# Fitting a nanobody to an arginine-rich site on an Actinomadura protein

Arginine asks two things of a binding partner: a counter-charge for its tip and a surface to cover its long flank. This site, on a DNA binding domain-containing protein from Actinomadura, spreads several arginines over helices, strands and loops, beside a phenylalanine and some acidic residues. A nanobody must accommodate them all while displacing the water that already solvates them.

Target sequence: MPDHLDVPASMRMFTVEEAMSLLKLGRNTIFEEIRARRLRSVKRGRSRRIPGSAIAEYIALLEHETEVAA

Starting nanobody: QVQLQESGGGLVQAGGSLRLSCAASGRTSSISDMGWFRKAPGKEREFVAAIILEEDYIYYADSVKGRFAFSRDNAKNTVYLQMNSLKPEDTAVYYCVAEVAVPISGGIYDLEDYWGQGTQVTVSS

Backbone model:
């Protein structure tokens, strides 16, 4: 059995640095969004991870805010 | 459980300084982040500054950068906020907050917030 099954992006765990790249946000902004609980995160051991589903939820949140403002 | 005890608030003239302290007790090994929020009358609660403990990374709201300095004393599980060049618009109740890791499964931890009672900072013109 392979040790890694193919994992959809929505099921992956990303580092803060990977999330910065994916969302095109600075580190300060990422942590502000995490503290505001707009971007969900978890810990894996001692490391902070951002689930792919949290990234999707965050993008949906931003899209909704834009639609309401329009 | 985690308990937070804030101190150091008070009344100060504009241009002055104050130093806030927040001491954590209880299950402090589960804390991943500590920081400060503030709430002024008629305004929404606002992020001020925080530290990600495992990364030793401190970050600030733009409105306080260069005026406020965050520090910590790991031996005492205490964080500090040195507030300099205070302005009347800094008047608020300042809350300490801790982000606590709670196990959910397979070495994964969810993150929950614990809040202090707040300390009043009043900056007179």
């Amino acid at each position: 059995m392979p040790d890694h099954l193919d994992v959809p992006a929505s099921m992956r765990m990303f580092t803060v640095e990977e999330a910065m790249s994916l969302l095109k946000l600075g580190r300060n902004t990422i942590f502000e969004e995490i503290r505001a609980r707009r971007l969900r995160s978890v810990k894996r051991g001692r490391s902070r991870r951002i689930p792919g589903s949290a990234i999707a939820e965050y993008i949906a949140l931003l899209e909704h805010e834009t639609e309401v403002a329009a | 459980q985690v308990q937070l005890q804030e101190s150091g608030g008070g009344l100060v003239q504009a241009g002055g300084s104050l130093r806030l302290s927040c001491a954590a007790s209880g299950r402090t090994s589960s804390i991943s982040d500590m920081g400060w929020f503030r709430k002024a009358p008629g305004k929404e609660r606002e992020f001020v500054a925080a530290i990600i403990l495992e990364e030793d990374y401190i970050y600030y709201a733009d409105s306080v950068k260069g005026r406020f300095a965050f520090s910590r004393d790991n031996a005492k599980n205490t964080v500090y906020l040195q507030m300099n060049s205070l302005k009347p618009e800094d008047t608020a109740v300042y809350y300490c907050v801790a982000e606590v890791a709670v196990p959910i499964s397979g070495g994964i931890y969810d993150l929950e917030d614990y809040w202090g009672q707040g300390t009043q900072v009043t900056v007179s013109s």

All structures here are models, and the binding effects estimated from them have not been tested experimentally. Numbering is sequential along each chain and follows no antibody scheme. Every substitution is in the binder, and each candidate is built on and compared with the incumbent, the best design so far.

## p.Tyr59His and p.Gly107Thr

Tyr59, in CDR2, lies against the target's helical Phe31, Glu32 and Arg35. Gly107, in CDR3, makes a backbone hydrogen bond with target Gly45. Changing both gives a far poorer predicted binder, with no reliably modeled complex. A smaller ring may cover the helix poorly, or threonine may strain the loop, but the effects cannot be separated.

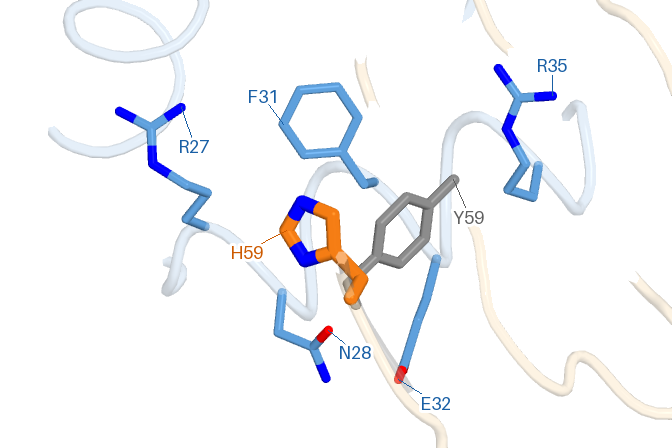
The p.Tyr59His site near target Phe31, Glu32 and Arg35, with the old side chain gray, the new one orange and target residues blue. Only one of the repeated predictions is pictured each time, with dashes for its possible hydrogen bonds; a bond that most other predictions lack is treated as absent in the text.

## p.Ile52Val

Ile52 of CDR2 touches target Phe31. Removing one carbon is predicted to strengthen binding, and this candidate becomes the incumbent. Valine keeps the contact, while binder Tyr57 gains a hydrogen bond to the backbone of target Asn28 and binder Val97 eases off target Arg35. The trim may let CDR2 settle differently.

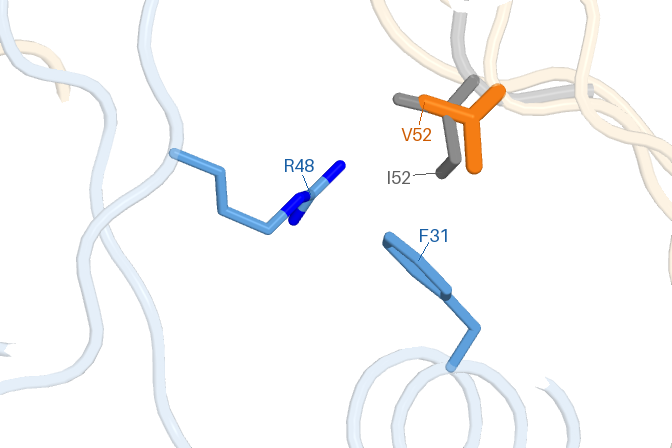
The p.Ile52Val site with target Phe31 and Arg48.

## p.Asp33Glu, p.Val52Asp, p.Glu55Thr and p.Ile108Leu

Asp33 in CDR1 and Glu55 in CDR2 form salt bridges with target Arg35 and Arg27, respectively. Val52 touches target Phe31, and Ile108 in CDR3 meets target Val42 and Arg44. Predicted binding is sharply reduced, and the model finds no dependable placement. A carboxylate against the phenylalanine is a plausible culprit, though any of these substitutions could contribute.

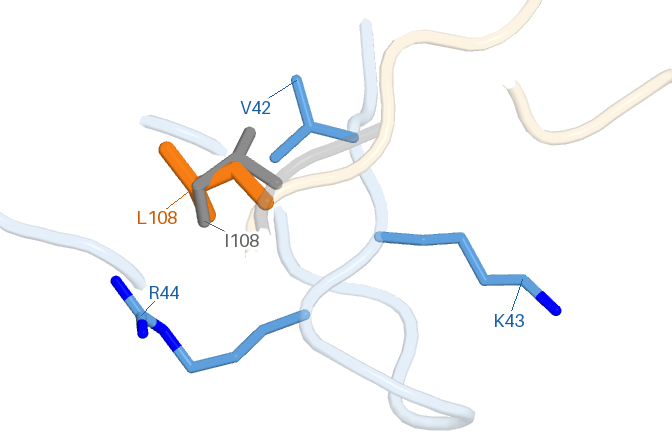
The p.Ile108Leu site with target Val42, Lys43 and Arg44.

## p.Glu99Asn, p.Ile108His, p.Tyr109His and p.Asp113Asn

All four sit in CDR3. Glu99 pairs with target Arg37 and Arg48, and Asp113 with Arg35 and Arg37. Ile108 covers target Val42 and Arg44, while Tyr109 rests on target Lys43 and bonds to it backbone to backbone. The candidate ranks far worse and its docking is uncertain. Losing negative charge and nonpolar surface together probably undermines the loop's hold.

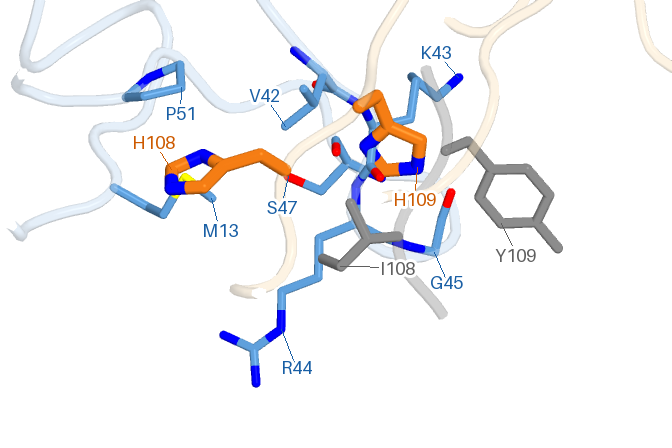
The p.Tyr109His and p.Ile108His sites, overlaid on the incumbent's pose, with target Val42, Lys43 and Arg44.

## p.Tyr57Leu

Tyr57 lies against target Arg27 and Phe31 and hydrogen-bonds to the Asn28 backbone. Leucine is predicted to weaken binding. It still touches both side chains but loses the hydrogen bond, and new salt bridges elsewhere do not compensate. A flat ring may suit arginine and phenylalanine neighbors better than a branched chain does.

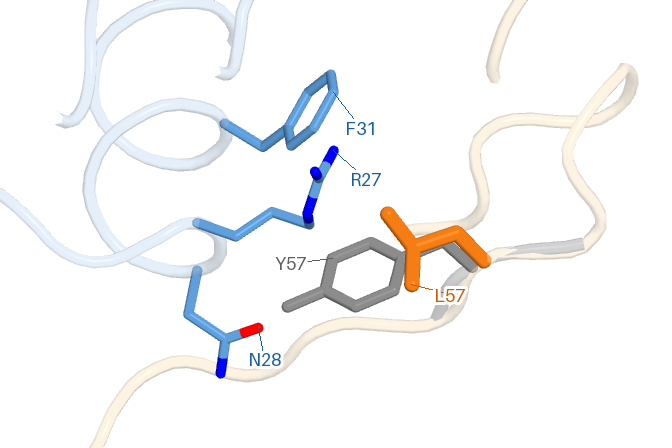
The p.Tyr57Leu site with target Arg27, Asn28 and Phe31.

## p.Tyr59Asn

In the incumbent, Tyr59 spans target Asn28, Phe31, Glu32 and Arg35. The substitution is predicted to be very harmful. Asparagine only grazes these residues, and the salt bridge from binder Asp113 to target Arg35 disappears. The tyrosine's broad surface seems to seat the binder on this helix.

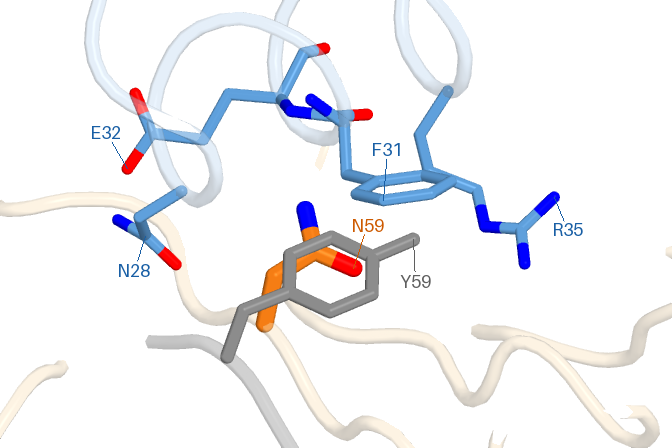
The p.Tyr59Asn site with target Asn28, Phe31, Glu32 and Arg35.

## p.Asp33Glu and p.Leu111Tyr

Asp33 pairs with target Arg35, and Leu111 in CDR3 rests on the target's Ser41, Val42 and Lys43. Predicted binding is improved, so both substitutions are carried forward. Glu33 preserves the salt bridge, Tyr111 extends the old contacts to target Arg48, and binder Tyr59 gains a hydrogen bond to the target's Phe31 backbone. The ring's reach is an attractive explanation, although this pair alone cannot establish it.

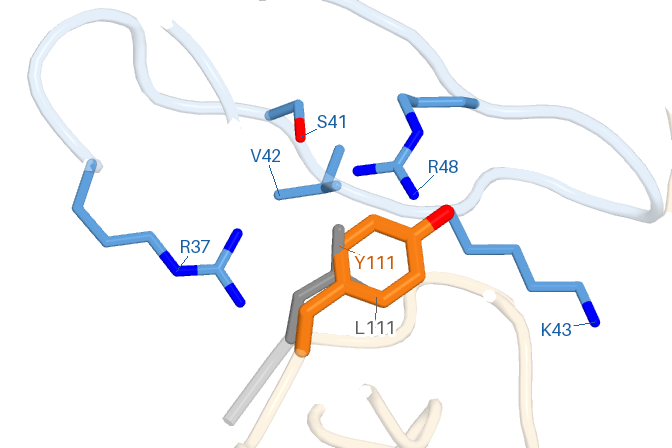
The p.Leu111Tyr site with target Ser41, Val42, Lys43 and Arg48.

## p.Glu54Asp, p.Glu55Tyr, p.Tyr57Phe and p.Val97Phe

Glu54 in CDR2 and Val97 in CDR3 merely brush target Arg46 and Arg35, respectively. Glu55 pairs with target Arg27 but sits near the like-charged Glu17. Tyr57 contacts target Arg27, Phe31 and the Asn28 backbone. This candidate is a better predicted binder and takes over as incumbent.

Tyr55 now lies against target Val16, Phe31 and Arg48, and Phe97 against Arg35. Phe57 keeps its neighbors without the hydrogen bond, while Asp54 remains peripheral. Added aromatic surface and relief of charge repulsion may outweigh the lost polar contacts, but credit belongs to the set.

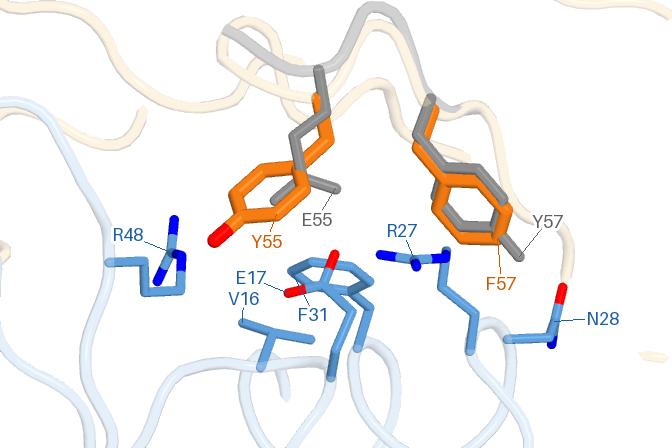
The p.Tyr57Phe and p.Glu55Tyr sites with target Val16, Glu17, Arg27, Phe31 and Arg48.

## p.Tyr111Leu

Tyr111 covers target Ser41, Val42, Lys43 and Arg48. Restoring the original leucine makes a much poorer predicted binder. Contact with Ser41 and Arg48 is lost here, and a new salt bridge from binder Glu33 to target Arg48 does not make up for it. This isolated reversal suggests that the ring's coverage matters.

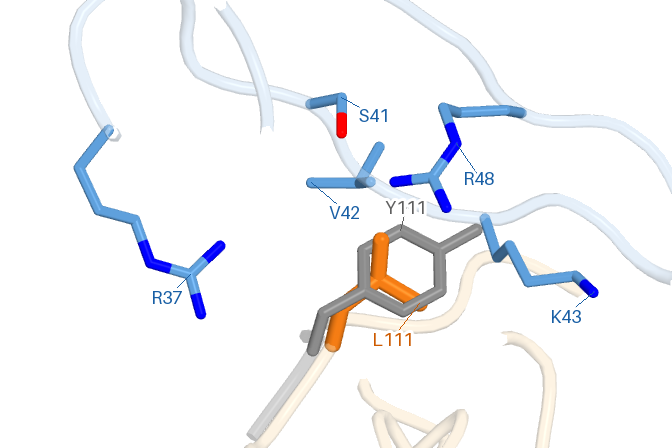
The p.Tyr111Leu site with target Ser41, Val42, Lys43 and Arg48.

## p.Val52Tyr

Val52 makes its contact with target Phe31. With tyrosine, predicted binding is essentially unchanged, and the incumbent stays. The ring touches target Phe31, Ile34 and Arg48, and Tyr52 hydrogen-bonds to the Phe31 and Arg35 backbone. Binder Tyr59, however, loses its own bond to Phe31, so gains and losses may cancel. Small size alone evidently does not explain the preferences at 52.

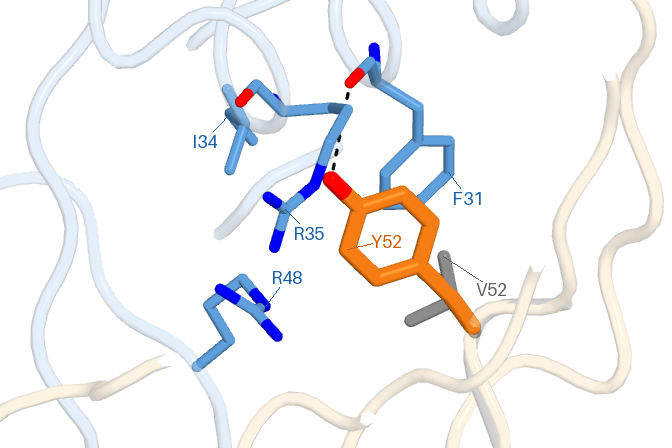
The p.Val52Tyr site with target Phe31, Ile34, Arg35 and Arg48.

## p.Tyr59Asp

Tyr59 rests on target Phe31 and Glu32 and hydrogen-bonds to the Phe31 backbone. Aspartate ranks far worse. It forms a salt bridge with target Arg35 but approaches the negative Glu32, while binder Phe97, Glu99 and Asp113 all lose their hold on Arg35. Repulsion probably compounds the loss of the ring, which was costly even with neutral asparagine.

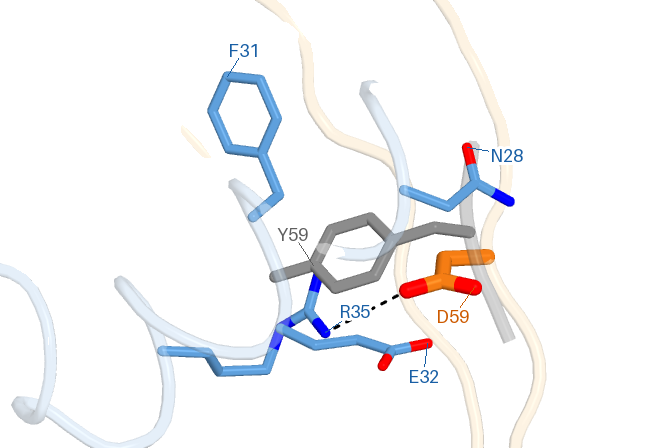
The p.Tyr59Asp site with target Phe31, Glu32 and Arg35.

## p.Tyr59Thr and p.Asp113Trp

Tyr59 sits against target Phe31 and Glu32, and Asp113 bridges to target Arg35 and Arg37. Together the substitutions are predicted to weaken binding. Threonine only skims target Asn28 and Arg35, tryptophan scarcely reaches Arg37, and binder Glu99 loses its salt bridges to both arginines. Either change could be responsible, and the contacts do not explain why the penalty is milder than with aspartate at 59.

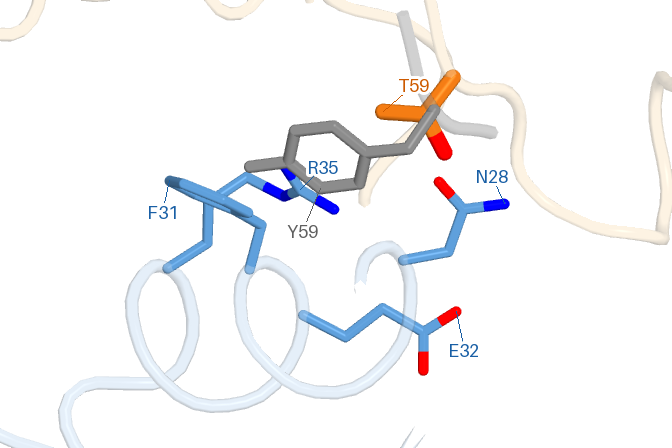
The p.Tyr59Thr site with target Asn28, Phe31, Glu32 and Arg35.

## p.Glu33Lys, p.Tyr109Glu, p.Tyr111Trp and p.Asp113Asn

Glu33 and Asp113 both pair with target Arg35, and Asp113 also with Arg37. Tyr109 and Tyr111 lie along the target strand around Lys43. Predicted binding falls steeply, leaving no trustworthy arrangement to inspect. Reversing one charge and removing another beside Arg35 is probably unfavorable, so little can be learned about the tryptophan itself.

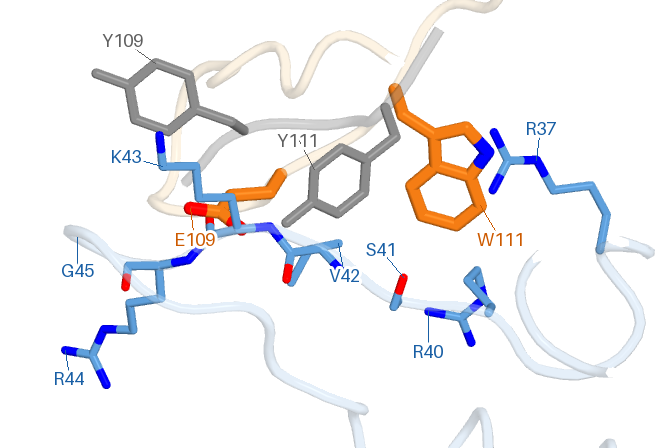
The p.Tyr111Trp and p.Tyr109Glu sites, overlaid on the incumbent's pose, with target Ser41, Val42, Lys43 and Arg44.

## p.Ser32Gly, p.Glu33Leu, p.Val52Ser and p.Tyr59Gly

Binder Ser32, in CDR1, lightly touches target Arg48. Glu33 pairs with target Arg35, while Val52 and Tyr59 both meet target Phe31. The combination is predicted to be severely harmful, and the binder's position is unresolved. It likely strips too much cover from the helix while also removing a counter-charge.

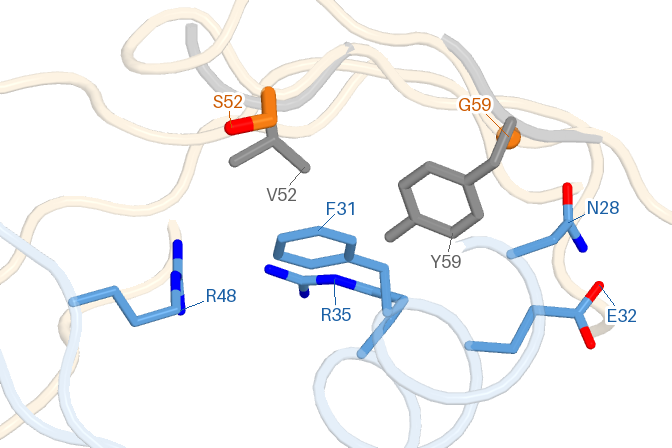
The p.Tyr59Gly and p.Val52Ser sites, overlaid on the incumbent's pose, with target Phe31, Glu32, Arg35 and Arg48.

## p.Tyr59Val and p.Tyr111Asp

Tyr59 covers the target helix at Phe31 and Glu32, and Tyr111 covers target Ser41 through Lys43 and Arg48. Replacing both ranks far worse, with no convincing complex. Removing either ring alone has already cost heavily, so the loss of both is the likely cause, even with an acid offered to basic neighbors.

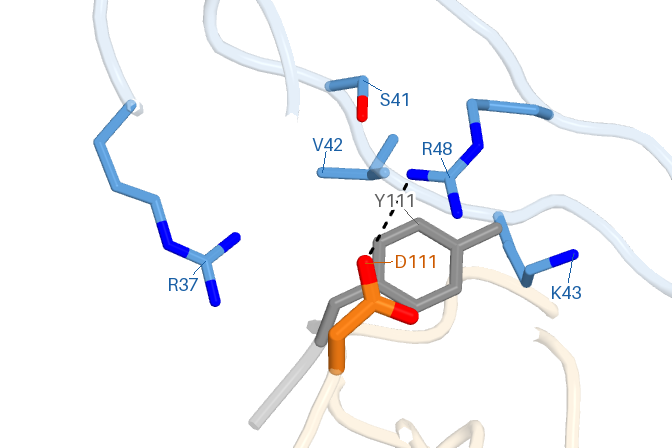
The p.Tyr111Asp site with target Ser41, Val42, Lys43 and Arg48.

## p.Tyr111Phe

This substitution removes only the hydroxyl from the ring lying on target Ser41, Val42, Lys43 and Arg48. It is predicted to be harmless but no real gain, so the incumbent stands. Phenylalanine keeps those contacts. Elsewhere, binder Asp54 gains a salt bridge to target Lys43, and binder Gly107 loses its bond to target Gly45. Set beside leucine, this suggests that the ring matters and the hydroxyl is dispensable.

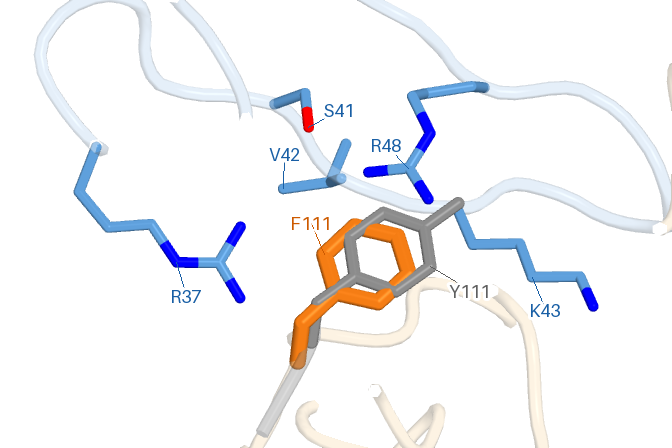
The p.Tyr111Phe site with target Ser41, Val42, Lys43 and Arg48.

## The resulting design

The best design carries p.Asp33Glu, p.Ile52Val, p.Glu54Asp, p.Glu55Tyr, p.Tyr57Phe, p.Val97Phe and p.Leu111Tyr. It is a far better predicted binder than the start, and its interface is modeled with confidence.

Final nanobody: QVQLQESGGGLVQAGGSLRLSCAASGRTSSISEMGWFRKAPGKEREFVAAIVLDYDFIYYADSVKGRFAFSRDNAKNTVYLQMNSLKPEDTAVYYCFAEVAVPISGGIYDYEDYWGQGTQVTVSS

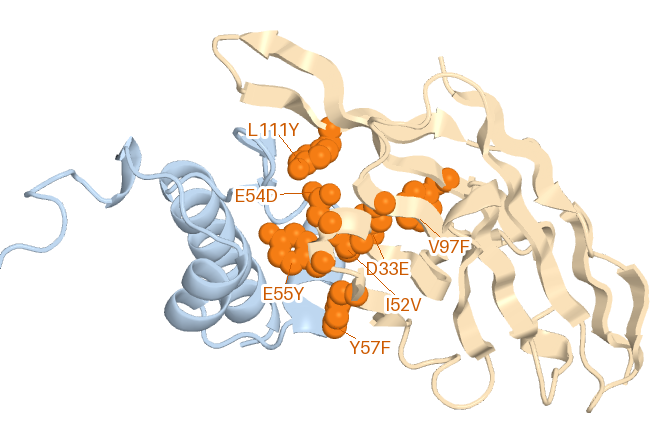
The whole final complex, with the target pale blue, the binder pale orange and side chains that differ from the start as orange spheres.

## What this target wants

The predictions most clearly favor two binder rings: tyrosine at 59, against the target's Phe31 helix, and tyrosine or phenylalanine at 111, across Ser41 to Lys43 and Arg48. At 57, tyrosine beats leucine, and phenylalanine fits within an improved set. Aromatics at 55 and 97 have only that shared support. Position 52 accepts valine or tyrosine beside target Phe31.

Around these rings, the favored models keep acids at binder positions 33, 99 and 113, facing the target's Arg35, Arg37 and Arg48 cluster. Binder Gly107, Ile108 and Tyr109 follow the target from Val42 to Gly45, using backbone hydrogen bonds and side-chain contact. These acids and loop residues were changed only in combinations, so their individual importance is less certain.

The predictions argue against shrinking the rings at 59 and 111, placing an acid beside target Glu32, or withdrawing negative charge from the arginine cluster. Extra contacts are no guarantee of better predicted binding, and a new salt bridge has not made up for a lost ring.